Mutations in a minibinder against a DUF943 family protein

The target is a DUF943 family protein from Enterobacteriaceae; the chain used here may be a single domain of it.

Target sequence: MKNKFPVMLLCLFMIGAIYNFWTLRPVSILYVYSDGYGIVNLVVDHMPLTDRGKIGWYLAHREYIQSTYPLFPEIRHRYYVTNVGEGFTNQENSPHEDLRCFPAIDSKKNCVIKDYFLIVDENVNENTRFYVSDGEVEYQMMSEHKLEFIPRPEALQE

Starting binder, a minibinder of 89 residues: GPTVYPLPFGNNGTAYLTIDDKGNVDIEFEEDATVTRSDAMEVYLQMFEIISDKLESLEDEEVQERLLENTANLLIKFGEEVQFRYVDD

Predicted complex (target, then binder):
Amino acid sequence: MKNKFPVMLLCLFMIGAIYNFWTLRPVSILYVYSDGYGIVNLVVDHMPLTDRGKIGWYLAHREYIQSTYPLFPEIRHRYYVTNVGEGFTNQENSPHEDLRCFPAIDSKKNCVIKDYFLIVDENVNENTRFYVSDGEVEYQMMSEHKLEFIPRPEALQE
Amino acid sequence: GPTVYPLPFGNNGTAYLTIDDKGNVDIEFEEDATVTRSDAMEVYLQMFEIISDKLESLEDEEVQERLLENTANLLIKFGEEVQFRYVDD
């Protein structure tokens, strides 16, 4: 072809559109657990692929969560956003997995495999902290939509 | 020097596409902007139109190739910025 660059640009944008807009599908919250004292677990069907995308999802839902589970200065607040994976299960059907079980679910299949997309520490008068990659990577919210990577001993060993 | 194209979206959001004659491109959203799916599509299509026009205006094949390579990186950055700012319609 005499001029291949316009076709290459078109292909690039078509591939980019498929990838980028597929990842923006809505997240479904399937179950919410609260211990009534600062721990909330949101079981979801999927999340954005990137760490920033997961954090962005939380920020978009933060006001809703806090309207239902207000923050109190005397206790620590932690939110877990948990992957439902292949669905709710039990020890018998998942004998080699580490499980998080929810007694309030009236079913023998009341557990999920421990697979956290995101963990959030949201405390009064403290910057919000985010843990991704099974708790191995930490970010701190410095201002609205501004994140700082927090080096931990394991992360610093790269 | 580089040319900055303001790319408005929705009612009050703007992204900024930067392009020069050396094949460099970049995209930045306003720091506090939130983005719906349709907003992201508005910005995406504007980027395609402007970069396509720039590609046609360039005559040096090495610069054209550099623009394509940098555009691939730009689309990755675009996706990361949109995901971070994403809100449902």

The interfaces described here were generated by a model and the binding effects predicted by scoring them, so nothing below was measured in a laboratory.

1. Binding was evaluated for E80D, which was predicted to help binding, and the mutation was carried forward. Position 80 lies near the end of the binder's helix 2. E80 had made only loose contact with the target's T50 and R52. The shorter D80 hydrogen-bonded to T50 and formed a salt bridge with R52, a residue already paired with the binder's E81. Nearby, Q83 gained a hydrogen bond to the backbone of the target's L49, while F84 lost its contact with L59. The likely reason for the gain is the better engagement of R52's positive charge.

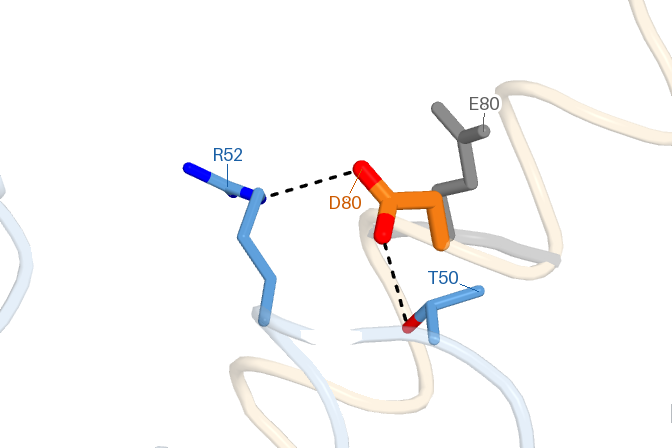
E80D on the binder, with the old side chain in gray, the new one in orange and the target's T50 and R52 in blue. Here and below, any dashes link polar atoms that lie close in one sampled model; some don't hold up in repeat predictions, and the text doesn't count them.

2. The second trial joined two mutations, S52P in helix 1 and E61P in helix 2. In simulations of the complex with the target, the S52P/E61P variant was predicted to bind less favorably than the best design so far, which stayed as it was. P52 gained contact with the target's L9, which S52 had only grazed, but P61 lost most of the contact that E61 had made with F5. F48 also lost L9, and L68 lost F5, although I51, L55 and T71 each picked up a new neighbor. Proline fits poorly inside a helix, which may have cost the binder some of its shape; the trial can't say which of the two did more harm.

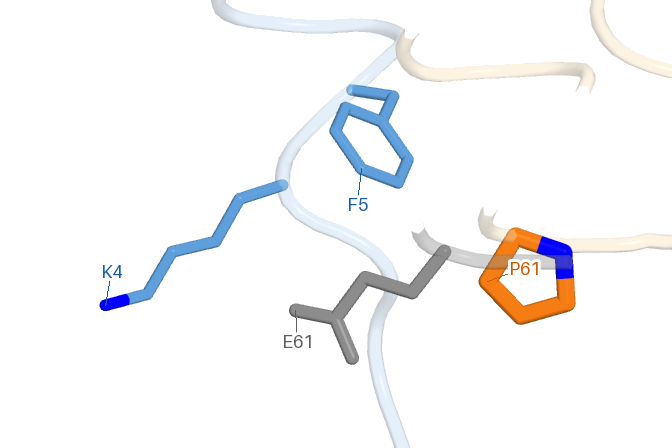
E61P on the binder, drawn with the target's K4 and F5.

3. The third trial paired D80Y with F84S, both near the end of helix 2. With D80Y/F84S in place, the binder was predicted to bind the target worse, and the mutations were dropped. D80 had held T50 and R52; Y80 merely rested against T50. F84 had lain against the target's R52, H145 and L147, whereas S84 kept only a hydrogen bond to T50. E81 lost its salt bridge with R52 as well, and Q83 lost its hydrogen bonds to T50. The pair together removed a negative charge facing an arginine and a large aromatic ring, and either loss could explain the result.

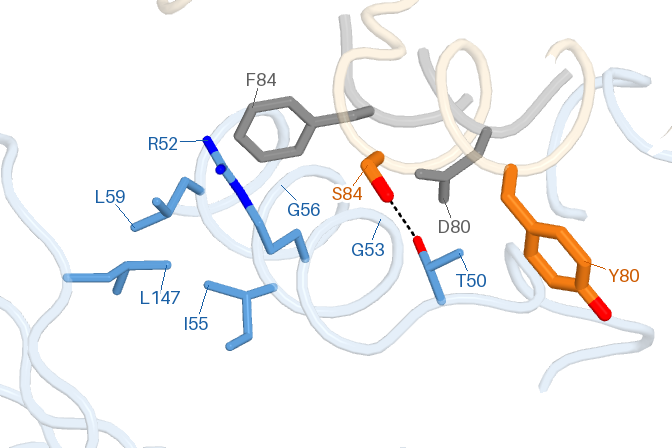
D80Y and F84S on the binder, drawn with the target's T50, R52, G53, I55, G56, L59 and L147.

4. Binding was evaluated for Q64K/F84M, a double mutation in helix 2, which was predicted to hurt binding, so the best design so far was kept. K64 still contacted the target's F5, just as Q64 had. The larger change came at position 84, where M84 sat only loosely near R52, G56 and H145 and no longer reached L147. The salt bridge from D80 to R52 disappeared, as did Q83's hydrogen bonds to the backbone of L49 and T50. Methionine is hydrophobic but lacks phenylalanine's flat ring, which may be why it filled this site less well, though Q64K can't be cleared of blame.

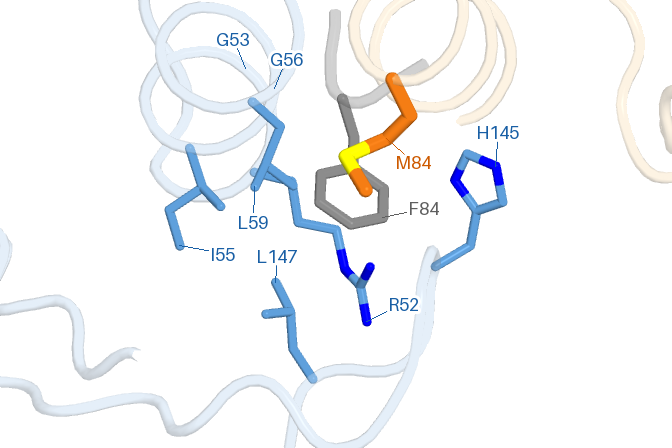
F84M on the binder, drawn with the target's R52, G53, I55, G56, L59, H145 and L147.

5. The next trial combined R37I, in helix 1, with Q83D, near the end of helix 2. In simulations of the complex with the target, the R37I/Q83D variant was predicted to bind less favorably than the best design so far, and it was set aside. R37 had hydrogen-bonded to the backbone of the target's F21; I37 could only pack against F21 and L24. Q83 had contacted P48 and hydrogen-bonded to T50 and to the backbone of L49 and T50. The shorter D83 kept P48 and the bond to the T50 side chain, and touched G53, but lost both backbone bonds. The shared theme is lost hydrogen bonding, though the two mutations weren't tested apart.

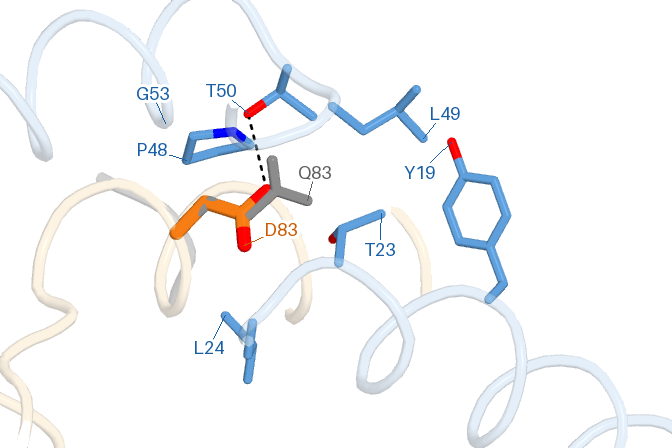
Q83D on the binder, drawn with the target's Y19, T23, L24, P48, L49, T50 and G53.

6. With L75A in place, the binder was predicted to bind the target worse, and L75 was retained. This residue sits midway along helix 2, where its side chain packed against the target's L12 and F13 while its backbone hydrogen-bonded to N20. A75 kept the backbone bond, which doesn't depend on the side chain, but lost both hydrophobic contacts. Alanine is probably too small to cover this greasy patch of the target.

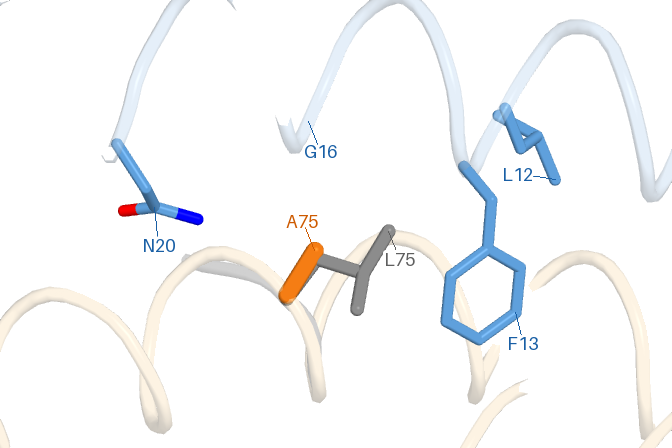
L75A on the binder, drawn with the target's L12, F13, G16 and N20.

7. Binding was evaluated for D80L, which was predicted to hurt binding, so D80 stayed. D80 had hydrogen-bonded to the target's T50 and paired with R52. L80 came only loosely near T50 and offered nothing to R52, and the neighboring E81 lost its own salt bridge with that arginine. A neutral, hydrophobic side chain can't balance R52's positive charge, which is the likeliest reason for the drop.

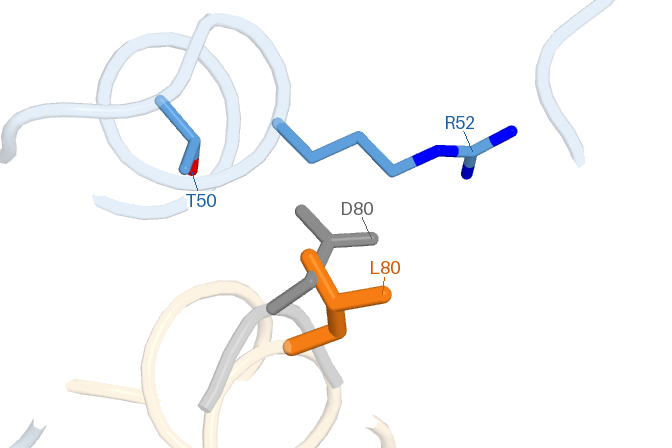
D80L on the binder, drawn with the target's T50 and R52.

8. The eighth trial joined D32E, in a loop before helix 1, with V82A, near the end of helix 2. In simulations of the complex with the target, the D32E/V82A variant was predicted to bind more favorably than the best design so far, and both mutations were carried forward. E32 packed against the target's E144, putting two negative charges close together, which would not normally be expected to help. A82 still touched L24, as V82 had. Elsewhere, F84 gained G56 and L59, and Y86 gained R25, while Q83 lost P48. The wider contact around F84 may account for the gain, but the trial doesn't show which mutation brought it about.

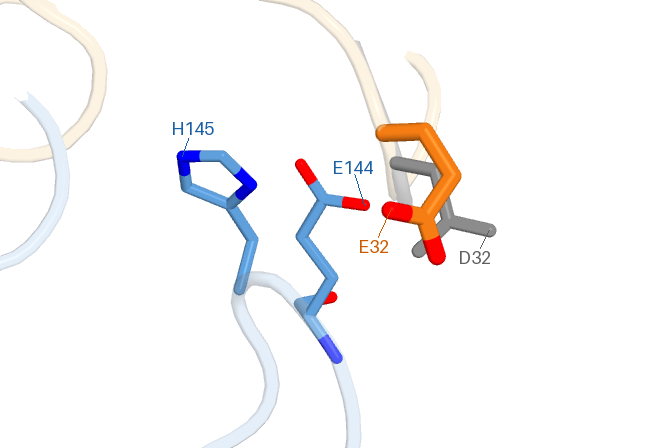
D32E on the binder, drawn with the target's E144 and H145.

9. With L55A in place, the binder was predicted to bind the target about the same, and the best design so far was left unchanged. L55 lies near the end of helix 1 and had packed against the target's F5 and L9. A55 kept F5 but lost L9. Small losses followed around it: M47 from F13, F48 from L9 and E61 from F5, against one gain, L67 on F5. These losses didn't translate into a predicted penalty, perhaps because other hydrophobic side chains still covered this end of the target.

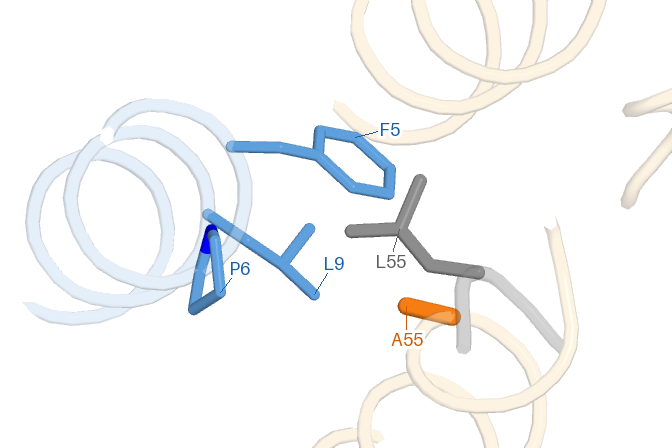
L55A on the binder, drawn with the target's F5, P6 and L9.

10. Binding was evaluated for D80A, which was predicted to hurt binding badly, and D80 was kept. The aspartate's hydrogen bond to the target's T50 and its salt bridge with R52 both vanished, leaving A80 with only faint contact to either residue. No other contact changed. As with the other neutral side chains tried here, alanine has no charge to offer R52. Why it should fare so much worse than leucine is not clear from the contacts.

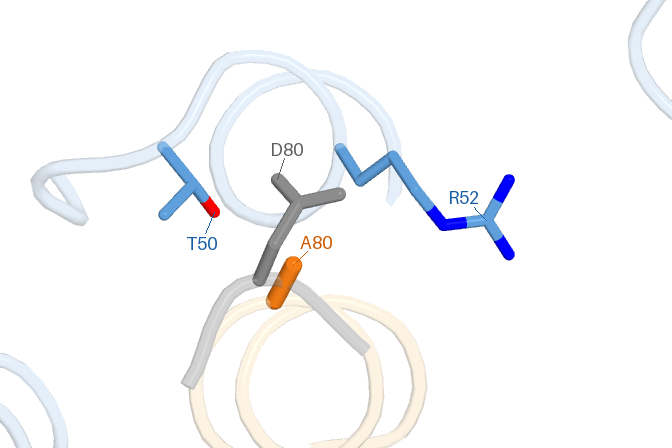
D80A on the binder, drawn with the target's T50 and R52.

11. In simulations of the complex with the target, the F84L variant was predicted to bind far less favorably than the best design so far, so F84 stayed. F84 had by now spread across the target's R52, I55, G56, L59, H145 and L147. L84 held on to R52 and H145 alone, and the salt bridge between D80 and R52 was lost too. Leucine is hydrophobic but smaller than phenylalanine and not aromatic, so it probably left much of this pocket unfilled.

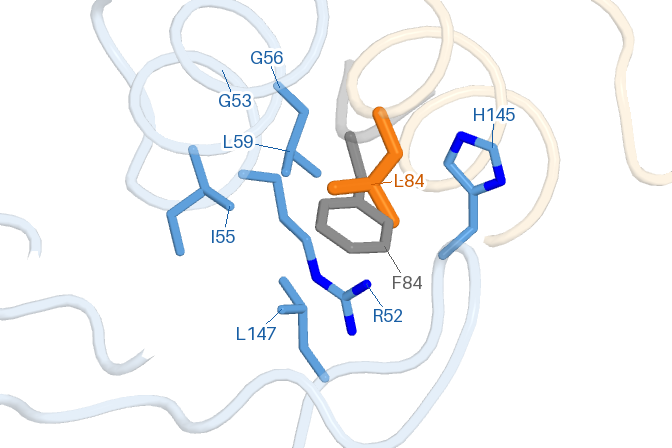
F84L on the binder, drawn with the target's R52, G53, I55, G56, L59, H145 and L147.

12. With R37F in place, the binder was predicted to bind the target worse, and R37 was retained. The arginine had packed on the target's F21 and hydrogen-bonded to the backbone of F21 and L24. F37 packed on both residues but could make neither hydrogen bond. D80 gained contact with T50, while Y86 lost R25 and D88 lost P26. Hydrophobic contact evidently didn't make up for the lost polar bonds, which is the simplest reading of the result.

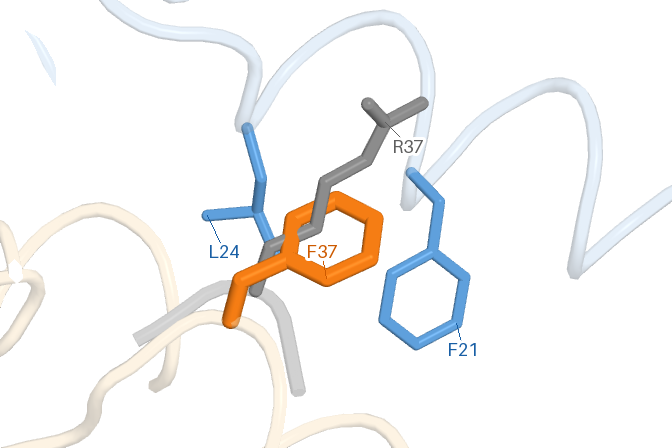
R37F on the binder, drawn with the target's F21 and L24.

13. Binding was evaluated for Y44H, in the middle of helix 1, which was predicted to help binding, and the mutation was carried forward. Y44 had hydrogen-bonded to the backbone of the target's F13 and A17 and packed on F13, G16 and A17. H44 kept all the packing but only the bond to F13. Around it, R37 gained L24, I51 gained F13 and L55 gained P6, while T71 lost L12. Histidine is smaller than tyrosine yet still aromatic and polar, so it may suit this crowded stretch of helix, but the contacts at position 44 alone don't explain the improvement.

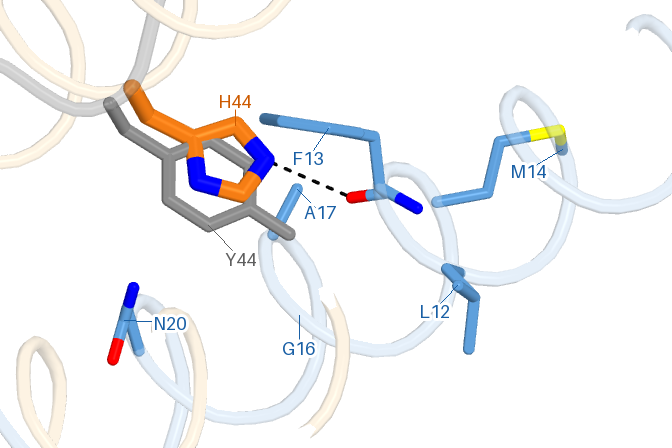
Y44H on the binder, drawn with the target's L12, F13, M14, G16, A17 and N20.

14. In simulations of the complex with the target, the Q64I variant was predicted to bind about as favorably as the best design so far, which was left as it was. Q64 sits near the start of helix 2, against the target's F5, and I64 made the same contact. Nothing else at the interface shifted. F5 probably accepts either side chain because both can lie against its ring.

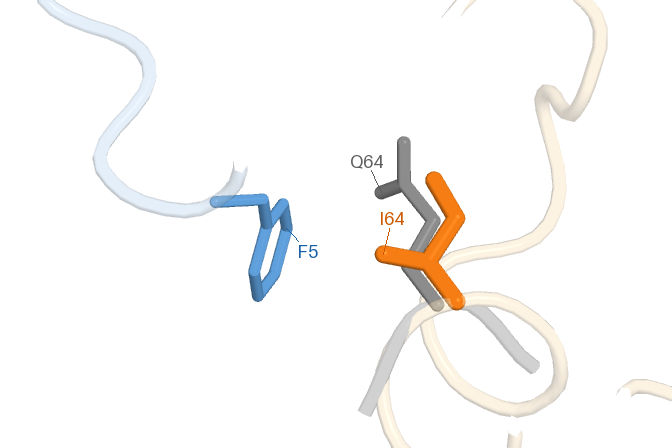
Q64I on the binder, drawn with the target's F5.

15. With V25I in place, the binder was predicted to bind the target about the same, and V25 was kept. This residue lies in a strand of the binder, away from the interface, and neither side chain made steady contact with the target. Q83 gained T50 and L55 lost P6, both minor shifts. A conservative swap this far from the target would be expected to matter little.

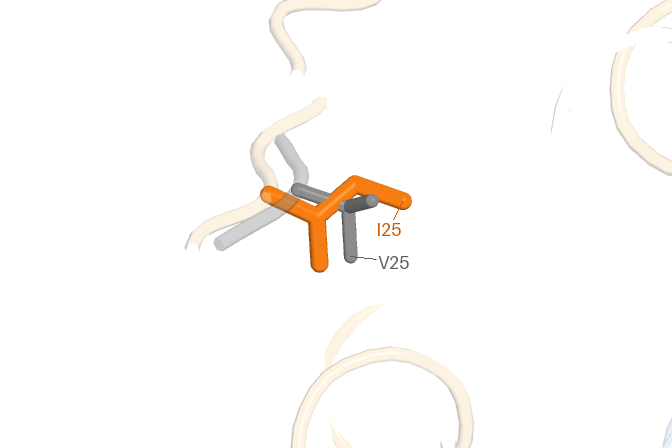
V25I on the binder, with no target residue close enough to be drawn.

16. This trial joined L55E, near the end of helix 1, with V63A, in helix 2. Binding was evaluated for L55E/V63A, which was predicted neither to help nor to hurt binding, so the best design so far stood. E55 still touched the target's F5, P6 and L9, as L55 had, and position 63 made no steady contact before or after. R37 lost its bond to the backbone of L24, F48 lost L9 and I51 lost F13, while L68 gained L12 and Y86 gained P26. The retained contacts at position 55 may explain the flat result, although the two mutations could also have offset each other.

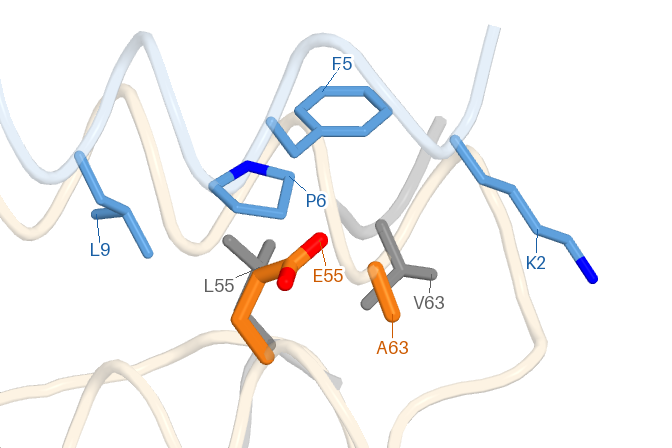
L55E and V63A on the binder, drawn with the target's K2, F5, P6 and L9.

The best design overall was the one reached with Y44H, which also carries E80D, D32E and V82A. It was predicted to bind far better than the starting binder, and the model was confident of its interface.

Final binder sequence: GPTVYPLPFGNNGTAYLTIDDKGNVDIEFEEEATVTRSDAMEVHLQMFEIISDKLESLEDEEVQERLLENTANLLIKFGDEAQFRYVDD

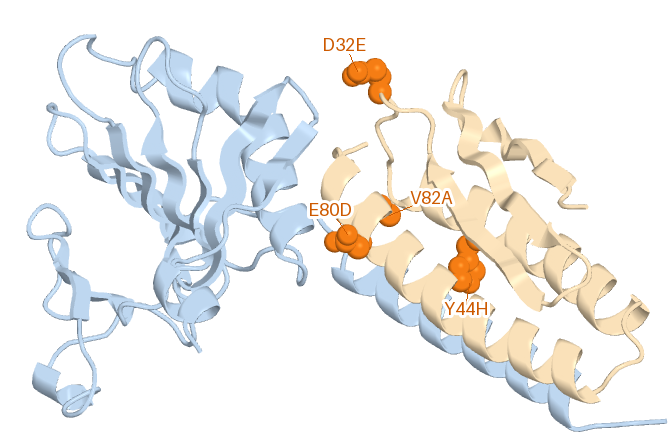
The whole final complex, with the target in pale blue, the binder in pale orange and the side chains that differ from the start as orange spheres.

What the predictions favor for this target is a binder that covers a greasy helix and also grips the polar edge beside it. Along the target's F5, L9, L12 and F13, the binder lays down M47, F48, I51, L68 and L75. Of these only L75 was tested, and cutting it to alanine was predicted to cost binding, so a sizeable hydrophobic side chain is favored there. The outer end of this patch looks more forgiving: position 55 tolerated alanine, and glutamate alongside V63A, while position 64 accepted isoleucine.

At the polar edge, position 80 calls for a negative charge to meet R52, and aspartate was favored over glutamate. Leucine and alanine were both predicted to be worse, alanine by a wide margin. Position 84 wants phenylalanine: leucine was much worse, and methionine and serine fell short in pairs with other mutations. Position 37 favors arginine, which can hydrogen-bond to the target's backbone near F21 and L24; phenylalanine alone lost ground there, as did isoleucine alongside Q83D. That same pair hints that glutamine is worth keeping at position 83. Histidine was preferred to tyrosine at position 44, for reasons the contacts leave open.

The things to avoid are neutral side chains facing R52, smaller replacements for F84 or L75, and a purely hydrophobic residue in place of R37. Prolines at positions 52 and 61 are also best avoided together, though neither was tried alone. The benefit of D32E and V82A belongs to the pair until each is tested separately.